The target was a DUF1064 domain-containing protein, with this sequence: MNQTEARYAEHLAALERAGKIVGWDYEGLKLRLADKTFYTPDFLVIRASGVVELHEVKGHWEDDARVKIKVAAKQKPWFTFVAVKPGKRGEWEVERF

The starting binder was this nanobody: QVQLVETGGGLVQPGGSLRLSCTASGFTFSKAVMRWVRQAPGKGLEWLSGISRKGDITTYADSVKGRFTISRDNAKNTLYLQMNSLQPDDTAVYFCAALHILIKISPGVIEYYNYWGQGTQVTVSS

Modelled complex:
Amino acid sequence: MNQTEARYAEHLAALERAGKIVGWDYEGLKLRLADKTFYTPDFLVIRASGVVELHEVKGHWEDDARVKIKVAAKQKPWFTFVAVKPGKRGEWEVERF
Amino acid sequence: QVQLVETGGGLVQPGGSLRLSCTASGFTFSKAVMRWVRQAPGKGLEWLSGISRKGDITTYADSVKGRFTISRDNAKNTLYLQMNSLQPDDTAVYFCAALHILIKISPGVIEYYNYWGQGTQVTVSS
């Protein structure tokens, strides 16, 4: 776990304390995208609505990371895939797939 | 039948330490995110600490950070809270809580359940 992921875990814990999410886990679901090709989103998040989201924390984009998120989102439309990265003032910038 | 049973509470002097345990049965402990929560007399519930299913991520409320340490032993179905530097305002009933997450194979539905223990009393007093 890197420092940006650790900051996001603290953010999720604060959301849970405030009752804005039901709960969350780190690397809670490993997805098989193809033979010998896997993707483990950084966080599993359960929203207050009951919707399950898979969050990827991005401090730096690797070449294959966006491809894996897009493939996963198409293959598993029952999950919501989200990428998050730090904003200028400590807010989190959110991209949905 | 699901059970969470807290032990290790008691009376301790200010500055002292206690170690709480929470033993789980009736569900797959390793699939639950675990938490410690307390309720002081006449007060609402205060979330204290959480730990991931694998035990690799811990989080703490500011009021206990640096004094309390959450841990788990999935082989023993047991959650722990080490409490150091206890003060009178730590006096409360301490509960363990489980968020039990179940992943269905298809259509990829995740079900979750909240379980609570009965609590153990911690009293910090001279």
């Amino acid at each position: 776990m890197n420092q940006t992921e650790a900051r996001y875990a603290e953010h999720l814990a604060a959301l849970e304390r405030a009752g804005k999410i039901v709960g969350w886990d780190y690397e809670g679901l490993k997805l098989r995208l193809a033979d010998k090709t896997f993707y483990t989103p950084d966080f599993l998040v359960i929203r207050a609505s009951g919707v399950v989201e898979l969050h990827e924390v991005k401090g730096h984009w690797e070449d294959d990371a966006r491809v894996k998120i897009k493939v996963a989102a198409k293959q598993k439309p029952w999950f919501t895939f989200v990428a998050v990265k730090p904003g200028k003032r400590g807010e989190w910038e959110v991209e949905r797939f | 039948q699901v059970q969470l049973v807290e032990t290790g509470g008691g009376l301790v002097q200010p500055g002292g330490s206690l170690r709480l345990s929470c033993t789980a049965s009736g569900f797959t402990f390793s699939k639950a995110v675990m938490r410690w929560v307390r309720q002081a007399p006449g007060k609402g519930l205060e979330w204290l600490s959480g730990i991931s299913r694998k035990g690799d991520i811990t989080t703490y409320a500011d009021s206990v950070k640096g004094r309390f340490t959450i841990s788990r032993d999935n082989a023993k179905n047991t959650l722990y809270l080490q409490m150091n530097s206890l003060q009178p305002d730590d006096t409360a009933v301490y509960f363990c809580a489980a968020l039990h997450i179940l992943i269905k194979i298809s259509p990829g539905v995740i079900e979750y359940y909240n379980y609570w223990g009965q609590g153990t009393q911690v009293t910090v007093s001279s």

All the structures and effects described here came from computation, and none was measured in an experiment.

The first variant put asparagine in place of Asp56 in the binder's CDR2, numbering sequentially along the chain. Predicted binding was stronger, and this became the incumbent, the design on which further replacements were made. Both side chains only grazed the target's Tyr26, and the binder's Lys54 actually lost a salt bridge to target Glu27, so the contacts did not explain the gain.

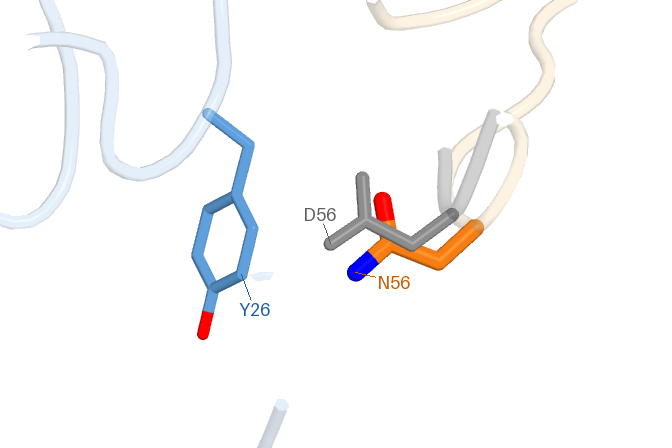
Asparagine (orange) in place of Asp56 (gray), with the target's Tyr26 in blue. Here and below, any dashes link polar atoms that lie close in one sampled model; the text follows the consensus of the predictions, so the two can differ.

Next came tyrosine in place of Arg53, also in CDR2. The predicted loss was large. Arginine had lain against the target's Asp25, forming a salt bridge and a backbone hydrogen bond with it, and had also hydrogen-bonded to the backbone of target Gly28. With tyrosine, the binder could not be placed reliably, plausibly because a neutral ring could not sustain that network.

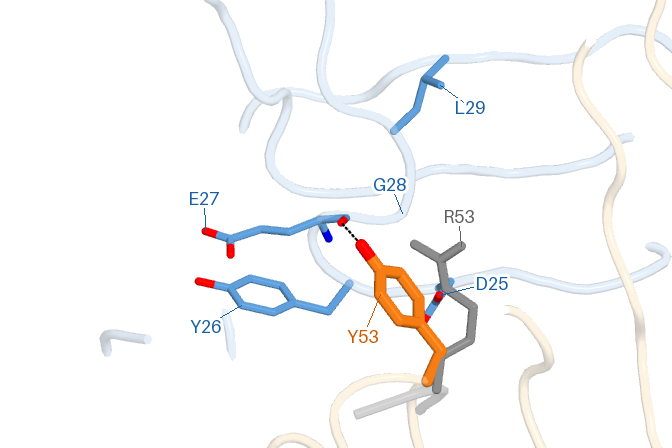
Tyrosine in place of Arg53, beside the target's stretch from Asp25 to Leu29.

In CDR1, tyrosine in place of Arg35 was expected to hurt badly. The arginine had formed a salt bridge with the target's Glu16, a pairing that tyrosine had no positive charge to maintain. No dependable complex emerged, and the incumbent stayed.

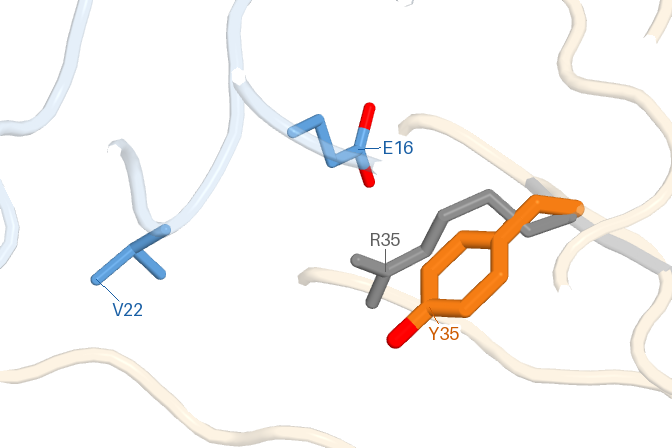
Tyrosine in place of Arg35, overlaid on the earlier pose, with target Glu16 and Val22.

Back in CDR2, glutamate in place of Arg53 made predicted binding far weaker. The model found no convincing arrangement of the two proteins. A reasonable inference was that the replacement both removed arginine's bonds and brought a negative charge toward the target's acidic Asp25.

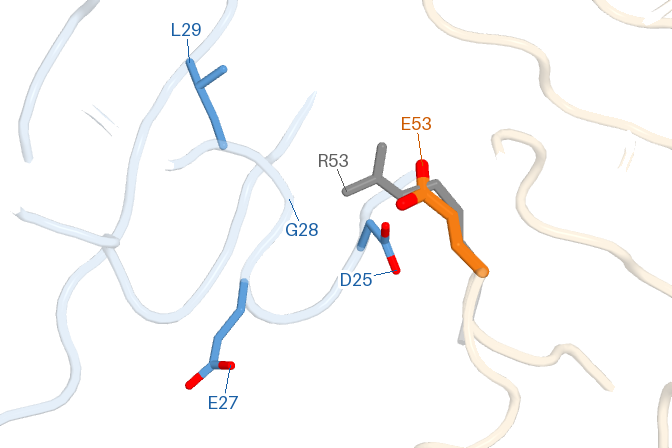
Glutamate in place of Arg53, overlaid on the earlier pose, with target Asp25, Glu27, Gly28 and Leu29.

With serine in place of Pro107, in CDR3, the modelled interface improved, and the variant became the incumbent. Either residue only brushed the target's Trp78. New packing appeared elsewhere, as the binder's Ile57, Ile103 and Ile110 met the target's Ala9, Val52 and Ile46, respectively. Removing proline's backbone constraint may have let the binder settle more closely.

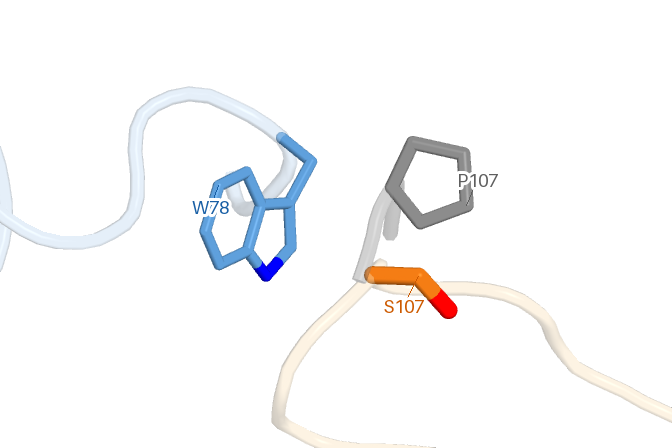
Serine in place of Pro107, near the target's Trp78.

Tyrosine in place of Ile103, in the same loop, was predicted to be harmful. Isoleucine had nestled among the target's Leu29, Leu44, Val52 and Phe79, of which tyrosine kept only Leu29 and Phe79. Contacts elsewhere were both gained and lost. This hydrophobic patch seemed to suit a branched aliphatic side chain better than a long ring with a polar tip.

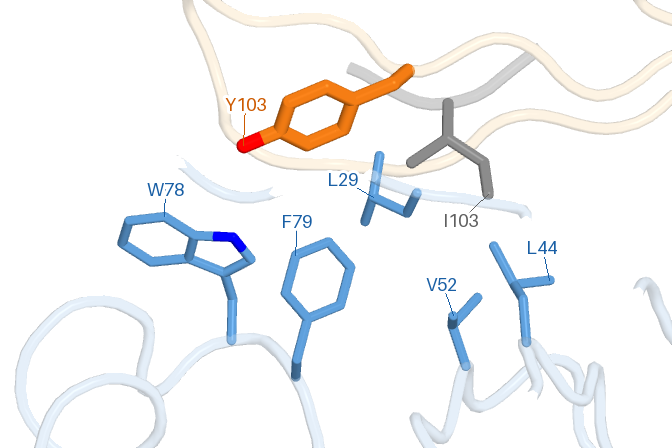
Tyrosine in place of Ile103, with target Leu29, Leu44, Val52, Trp78 and Phe79.

The next variant carried lysine in place of Val33, in CDR1, and the modelled interface deteriorated sharply. Valine had rested against the target's Asp25. Lysine formed no salt bridge with that acid, and instead lay against target Trp24 and hydrogen-bonded to its backbone. Packing on the target's Ala9, Val22 and Ile46 was lost elsewhere, suggesting that the longer chain disturbed the overall fit.

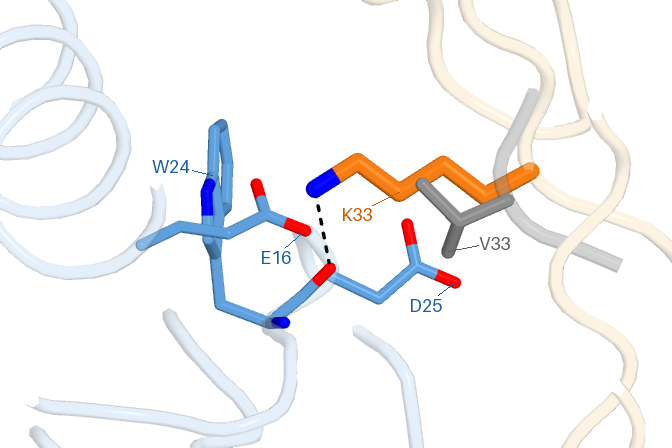
Lysine in place of Val33, with target Glu16, Trp24 and Asp25.

Asparagine in place of Arg35, in CDR1, brought a large predicted loss. Short and neutral, it could not reproduce the salt bridge to the target's Glu16, and the binder's placement became uncertain. That residues as different as tyrosine and asparagine fared alike pointed to a need for arginine's charge and reach.

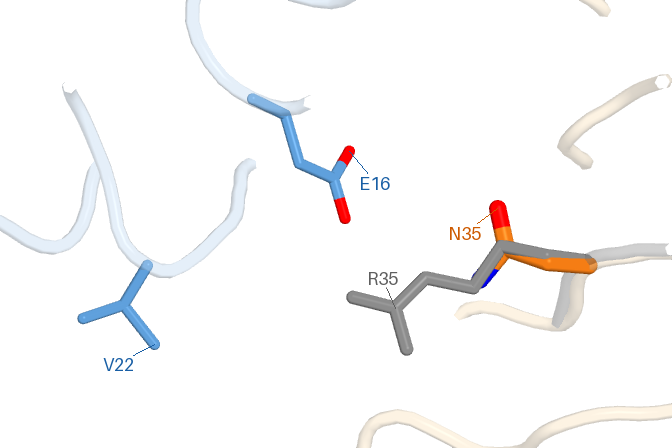
Asparagine in place of Arg35, overlaid on the earlier pose, with target Glu16 and Val22.

With aspartate in place of Gly108, in CDR3, predicted binding was weaker. Glycine had only skimmed the target's Trp78 and Phe79, whereas aspartate pressed against Trp78 and Lys76 and formed a salt bridge with the latter. However, other binder residues lost packing on target Ala9, Val22 and Val52, which may have outweighed the new charge pair.

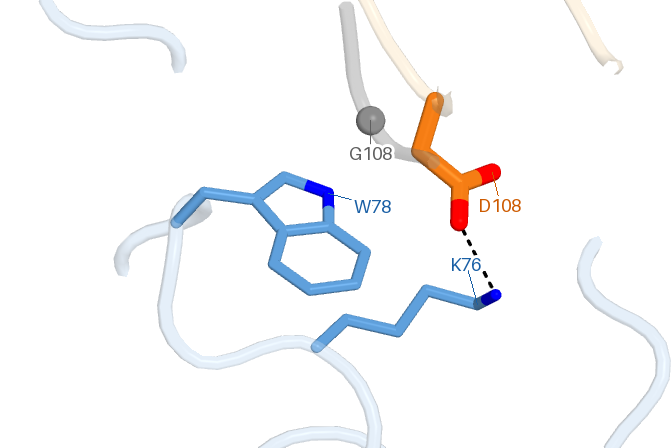
Aspartate in place of Gly108, with the earlier binder overlaid on the new pose, near target Lys76 and Trp78.

Tyrosine in place of Ile105, also in CDR3, was predicted to be very harmful. Isoleucine had packed against the target's Leu29 and Lys76 and made a backbone hydrogen bond to Trp78. Tyrosine retained only the Leu29 contact, and the binder's Ile103 came away from target Leu44. The ring may have been too bulky for the loop to stay seated.

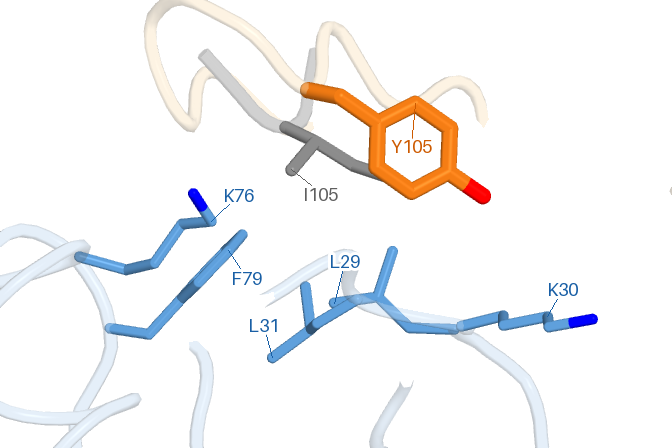
Tyrosine in place of Ile105, with target Leu29, Lys30, Leu31, Lys76 and Phe79.

Leucine in place of Ile57, in CDR2, was expected to help, and it joined Asn56 and Ser107 in the incumbent. Both isomers touched the same largely hydrophobic surface, made of the target's Met1, Ala9, Trp24, Tyr26 and Phe43. The contacts therefore offered no explanation, although moving the side chain's branch point might have given a closer fit.

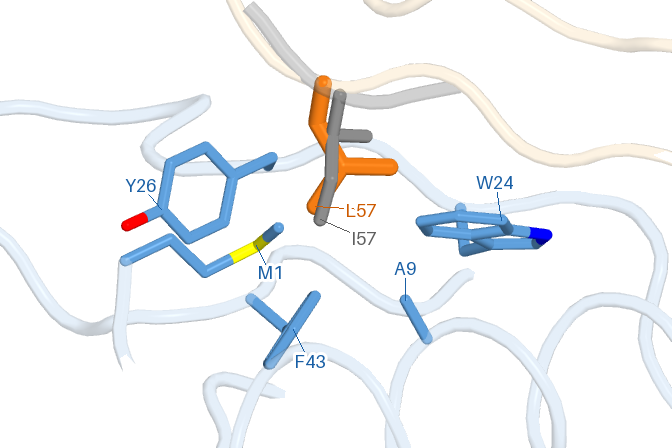
Leucine in place of Ile57, with target Met1, Ala9, Trp24, Tyr26 and Phe43.

Valine in place of Ile110, in CDR3, left predicted binding about the same, and the incumbent was retained. The smaller residue stayed against the target's Val52 and traded Ile46 for Gly50. This position apparently tolerated a slightly shorter hydrophobic side chain.

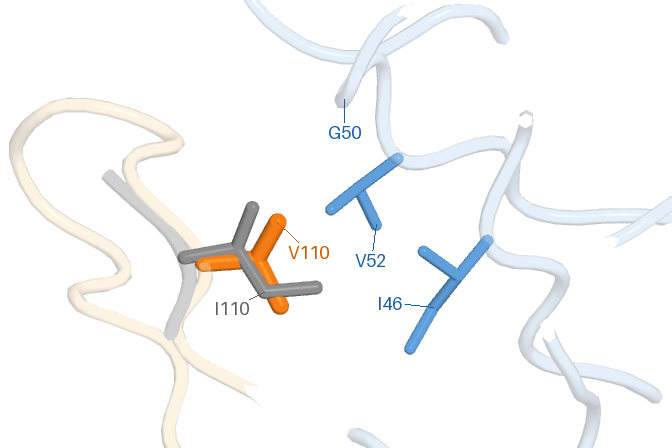
Valine in place of Ile110, with target Ile46, Gly50 and Val52.

Then came methionine in place of Gly108, in CDR3, and the modelled interface deteriorated. Methionine made fuller contact with the target's Trp78 than glycine had, but the binder's Ile103 lost target Leu44 and Val52, and its Leu57 lost target Phe43. With both an acidic and a hydrophobic replacement disfavored, glycine's small size or backbone freedom seemed to matter.

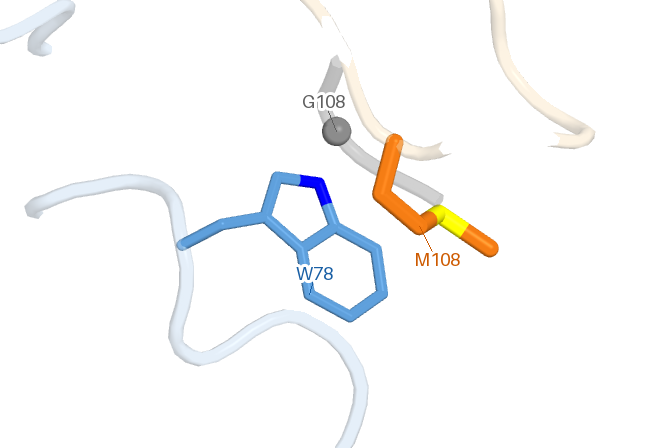
Methionine in place of Gly108, with the earlier binder overlaid on the new pose, near target Trp78.

One position earlier, threonine in place of Ser107 was predicted to be harmless but no advance, so serine stayed. Both small hydroxyl-bearing residues made only glancing contact with the target's Trp78, which probably left the extra methyl group little to do.

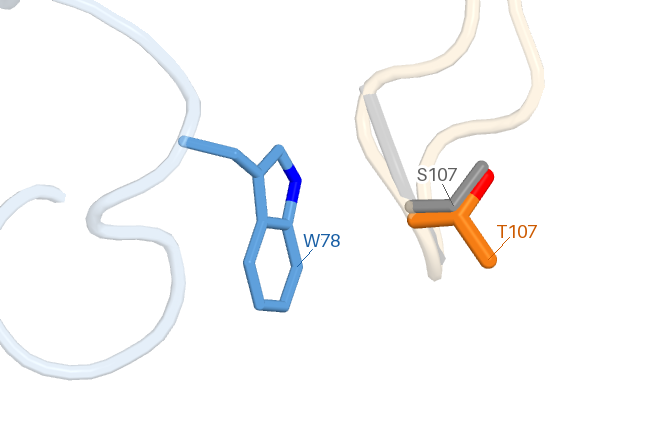
Threonine in place of Ser107, near the target's Trp78.

Aspartate in place of Ser106, in CDR3, produced no clear predicted gain or loss and was not kept. Serine had scarcely reached the target's Trp78, while aspartate formed a salt bridge with target Lys76. Perhaps the cost of drawing both charges away from water cancelled their attraction.

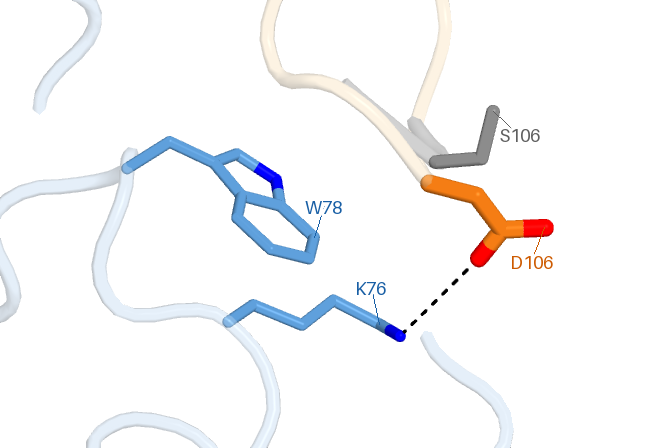
Aspartate in place of Ser106, with target Lys76 and Trp78.

With methionine in place of Ile101, also in CDR3, the modelled interface was about as good as before, and the incumbent stood. Either side chain lay against the target's Ile46, although in the variant the binder's Ile103 lost touch with target Val52. A flexible hydrophobic chain appeared to serve here about as well as a branched one.

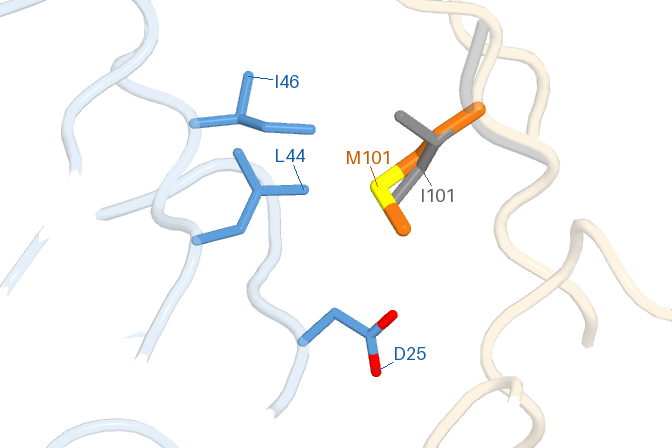
Methionine in place of Ile101, with target Asp25, Leu44 and Ile46.

Asparagine in place of Arg53, in CDR2, was expected to hurt greatly. Arginine's bonds to the target's Asp25 and Gly28 gave way to a faint contact with Asp25, and the binder shifted on the target. Aromatic, acidic and small polar replacements had all fared poorly, suggesting that this site needed arginine's combination of length, charge and hydrogen-bond donors.

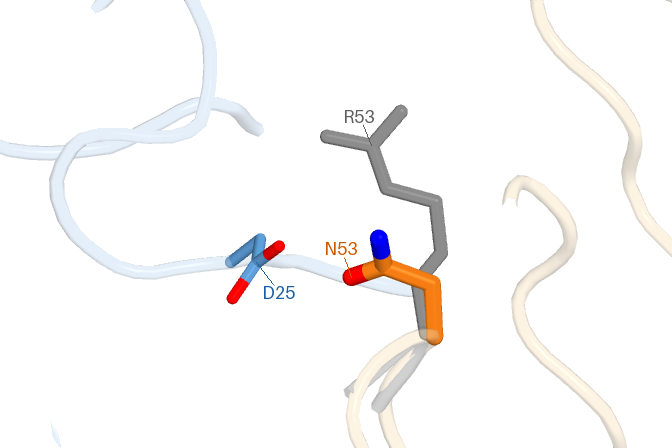
Asparagine in place of Arg53, with the earlier binder overlaid on the new pose, near target Asp25.

Tyrosine in place of Ile103 was tried in CDR3 again, now with Leu57 present. Predicted binding was far weaker. Of isoleucine's partners on the target, Leu44, Val52 and Phe79 were lost and only Leu29 remained. The binder's Leu57, Ile105 and Ile110 also gave up some packing, reinforcing the inference that the ring fitted poorly.

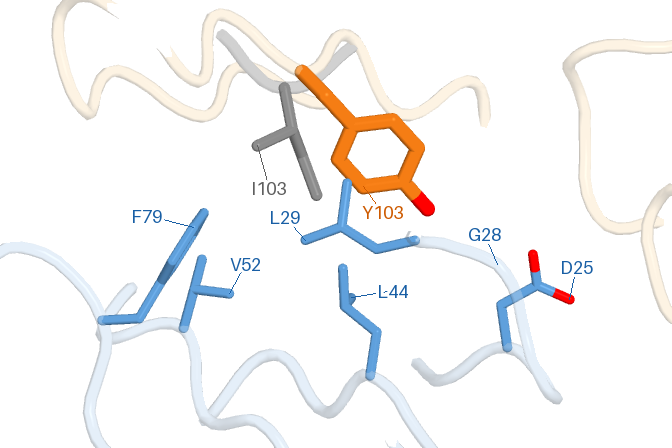
Tyrosine in place of Ile103, with target residues including Leu29, Leu44, Val52 and Phe79.

Tryptophan in place of Asn56, in CDR2, gave a predicted loss. In the incumbent, asparagine by now lay against the target's Tyr26 and hydrogen-bonded to Glu27. Tryptophan made no consistent contact with the target, so a compact polar group seemed more useful here than a broad aromatic one.

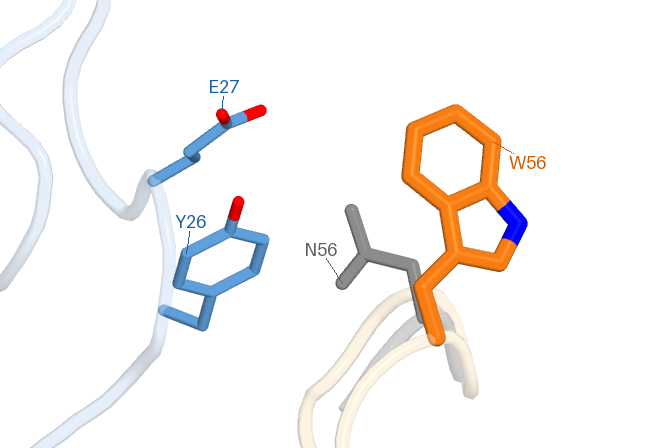
Tryptophan in place of Asn56, with target Tyr26 and Glu27.

The best design overall therefore carried asparagine in place of Asp56, leucine in place of Ile57 and serine in place of Pro107. Its interface was modelled with confidence, and its predicted binding was far stronger than that of the starting nanobody.

Its sequence was: QVQLVETGGGLVQPGGSLRLSCTASGFTFSKAVMRWVRQAPGKGLEWLSGISRKGNLTTYADSVKGRFTISRDNAKNTLYLQMNSLQPDDTAVYFCAALHILIKISSGVIEYYNYWGQGTQVTVSS

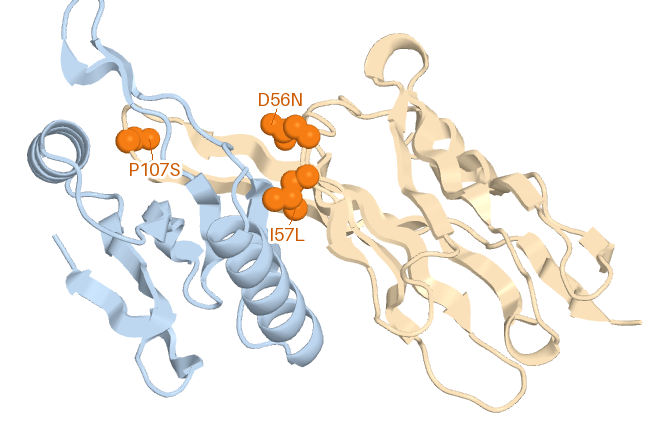
The final complex, with the target in pale blue, the binder in pale orange and the side chains that differ from the start as orange spheres.

Taken together, the predictions favored a binder with arginines at positions 35 and 53, paired with the target's Glu16 and Asp25. They also favored aliphatic packing, with the binder's Leu57 on the target surface around Trp24 and Tyr26, Ile103 among target Leu29, Leu44, Val52 and Phe79, and Ile105 against target Leu29, Leu31 and Lys76. Binder positions 101 and 110 each tolerated a conservative hydrophobic replacement. Elsewhere on the binder, compact residues were preferred: valine at 33, asparagine at 56, serine or threonine at 107, and glycine at 108.

The predictions argued against replacing either arginine, putting tyrosine at 103 or 105, or adding bulk at 33, 56 or 108. Nor did they reward a new salt bridge to the target's Lys76. What they favored was keeping the arginine pairs and the hydrophobic packing intact, and refining the fit with small changes.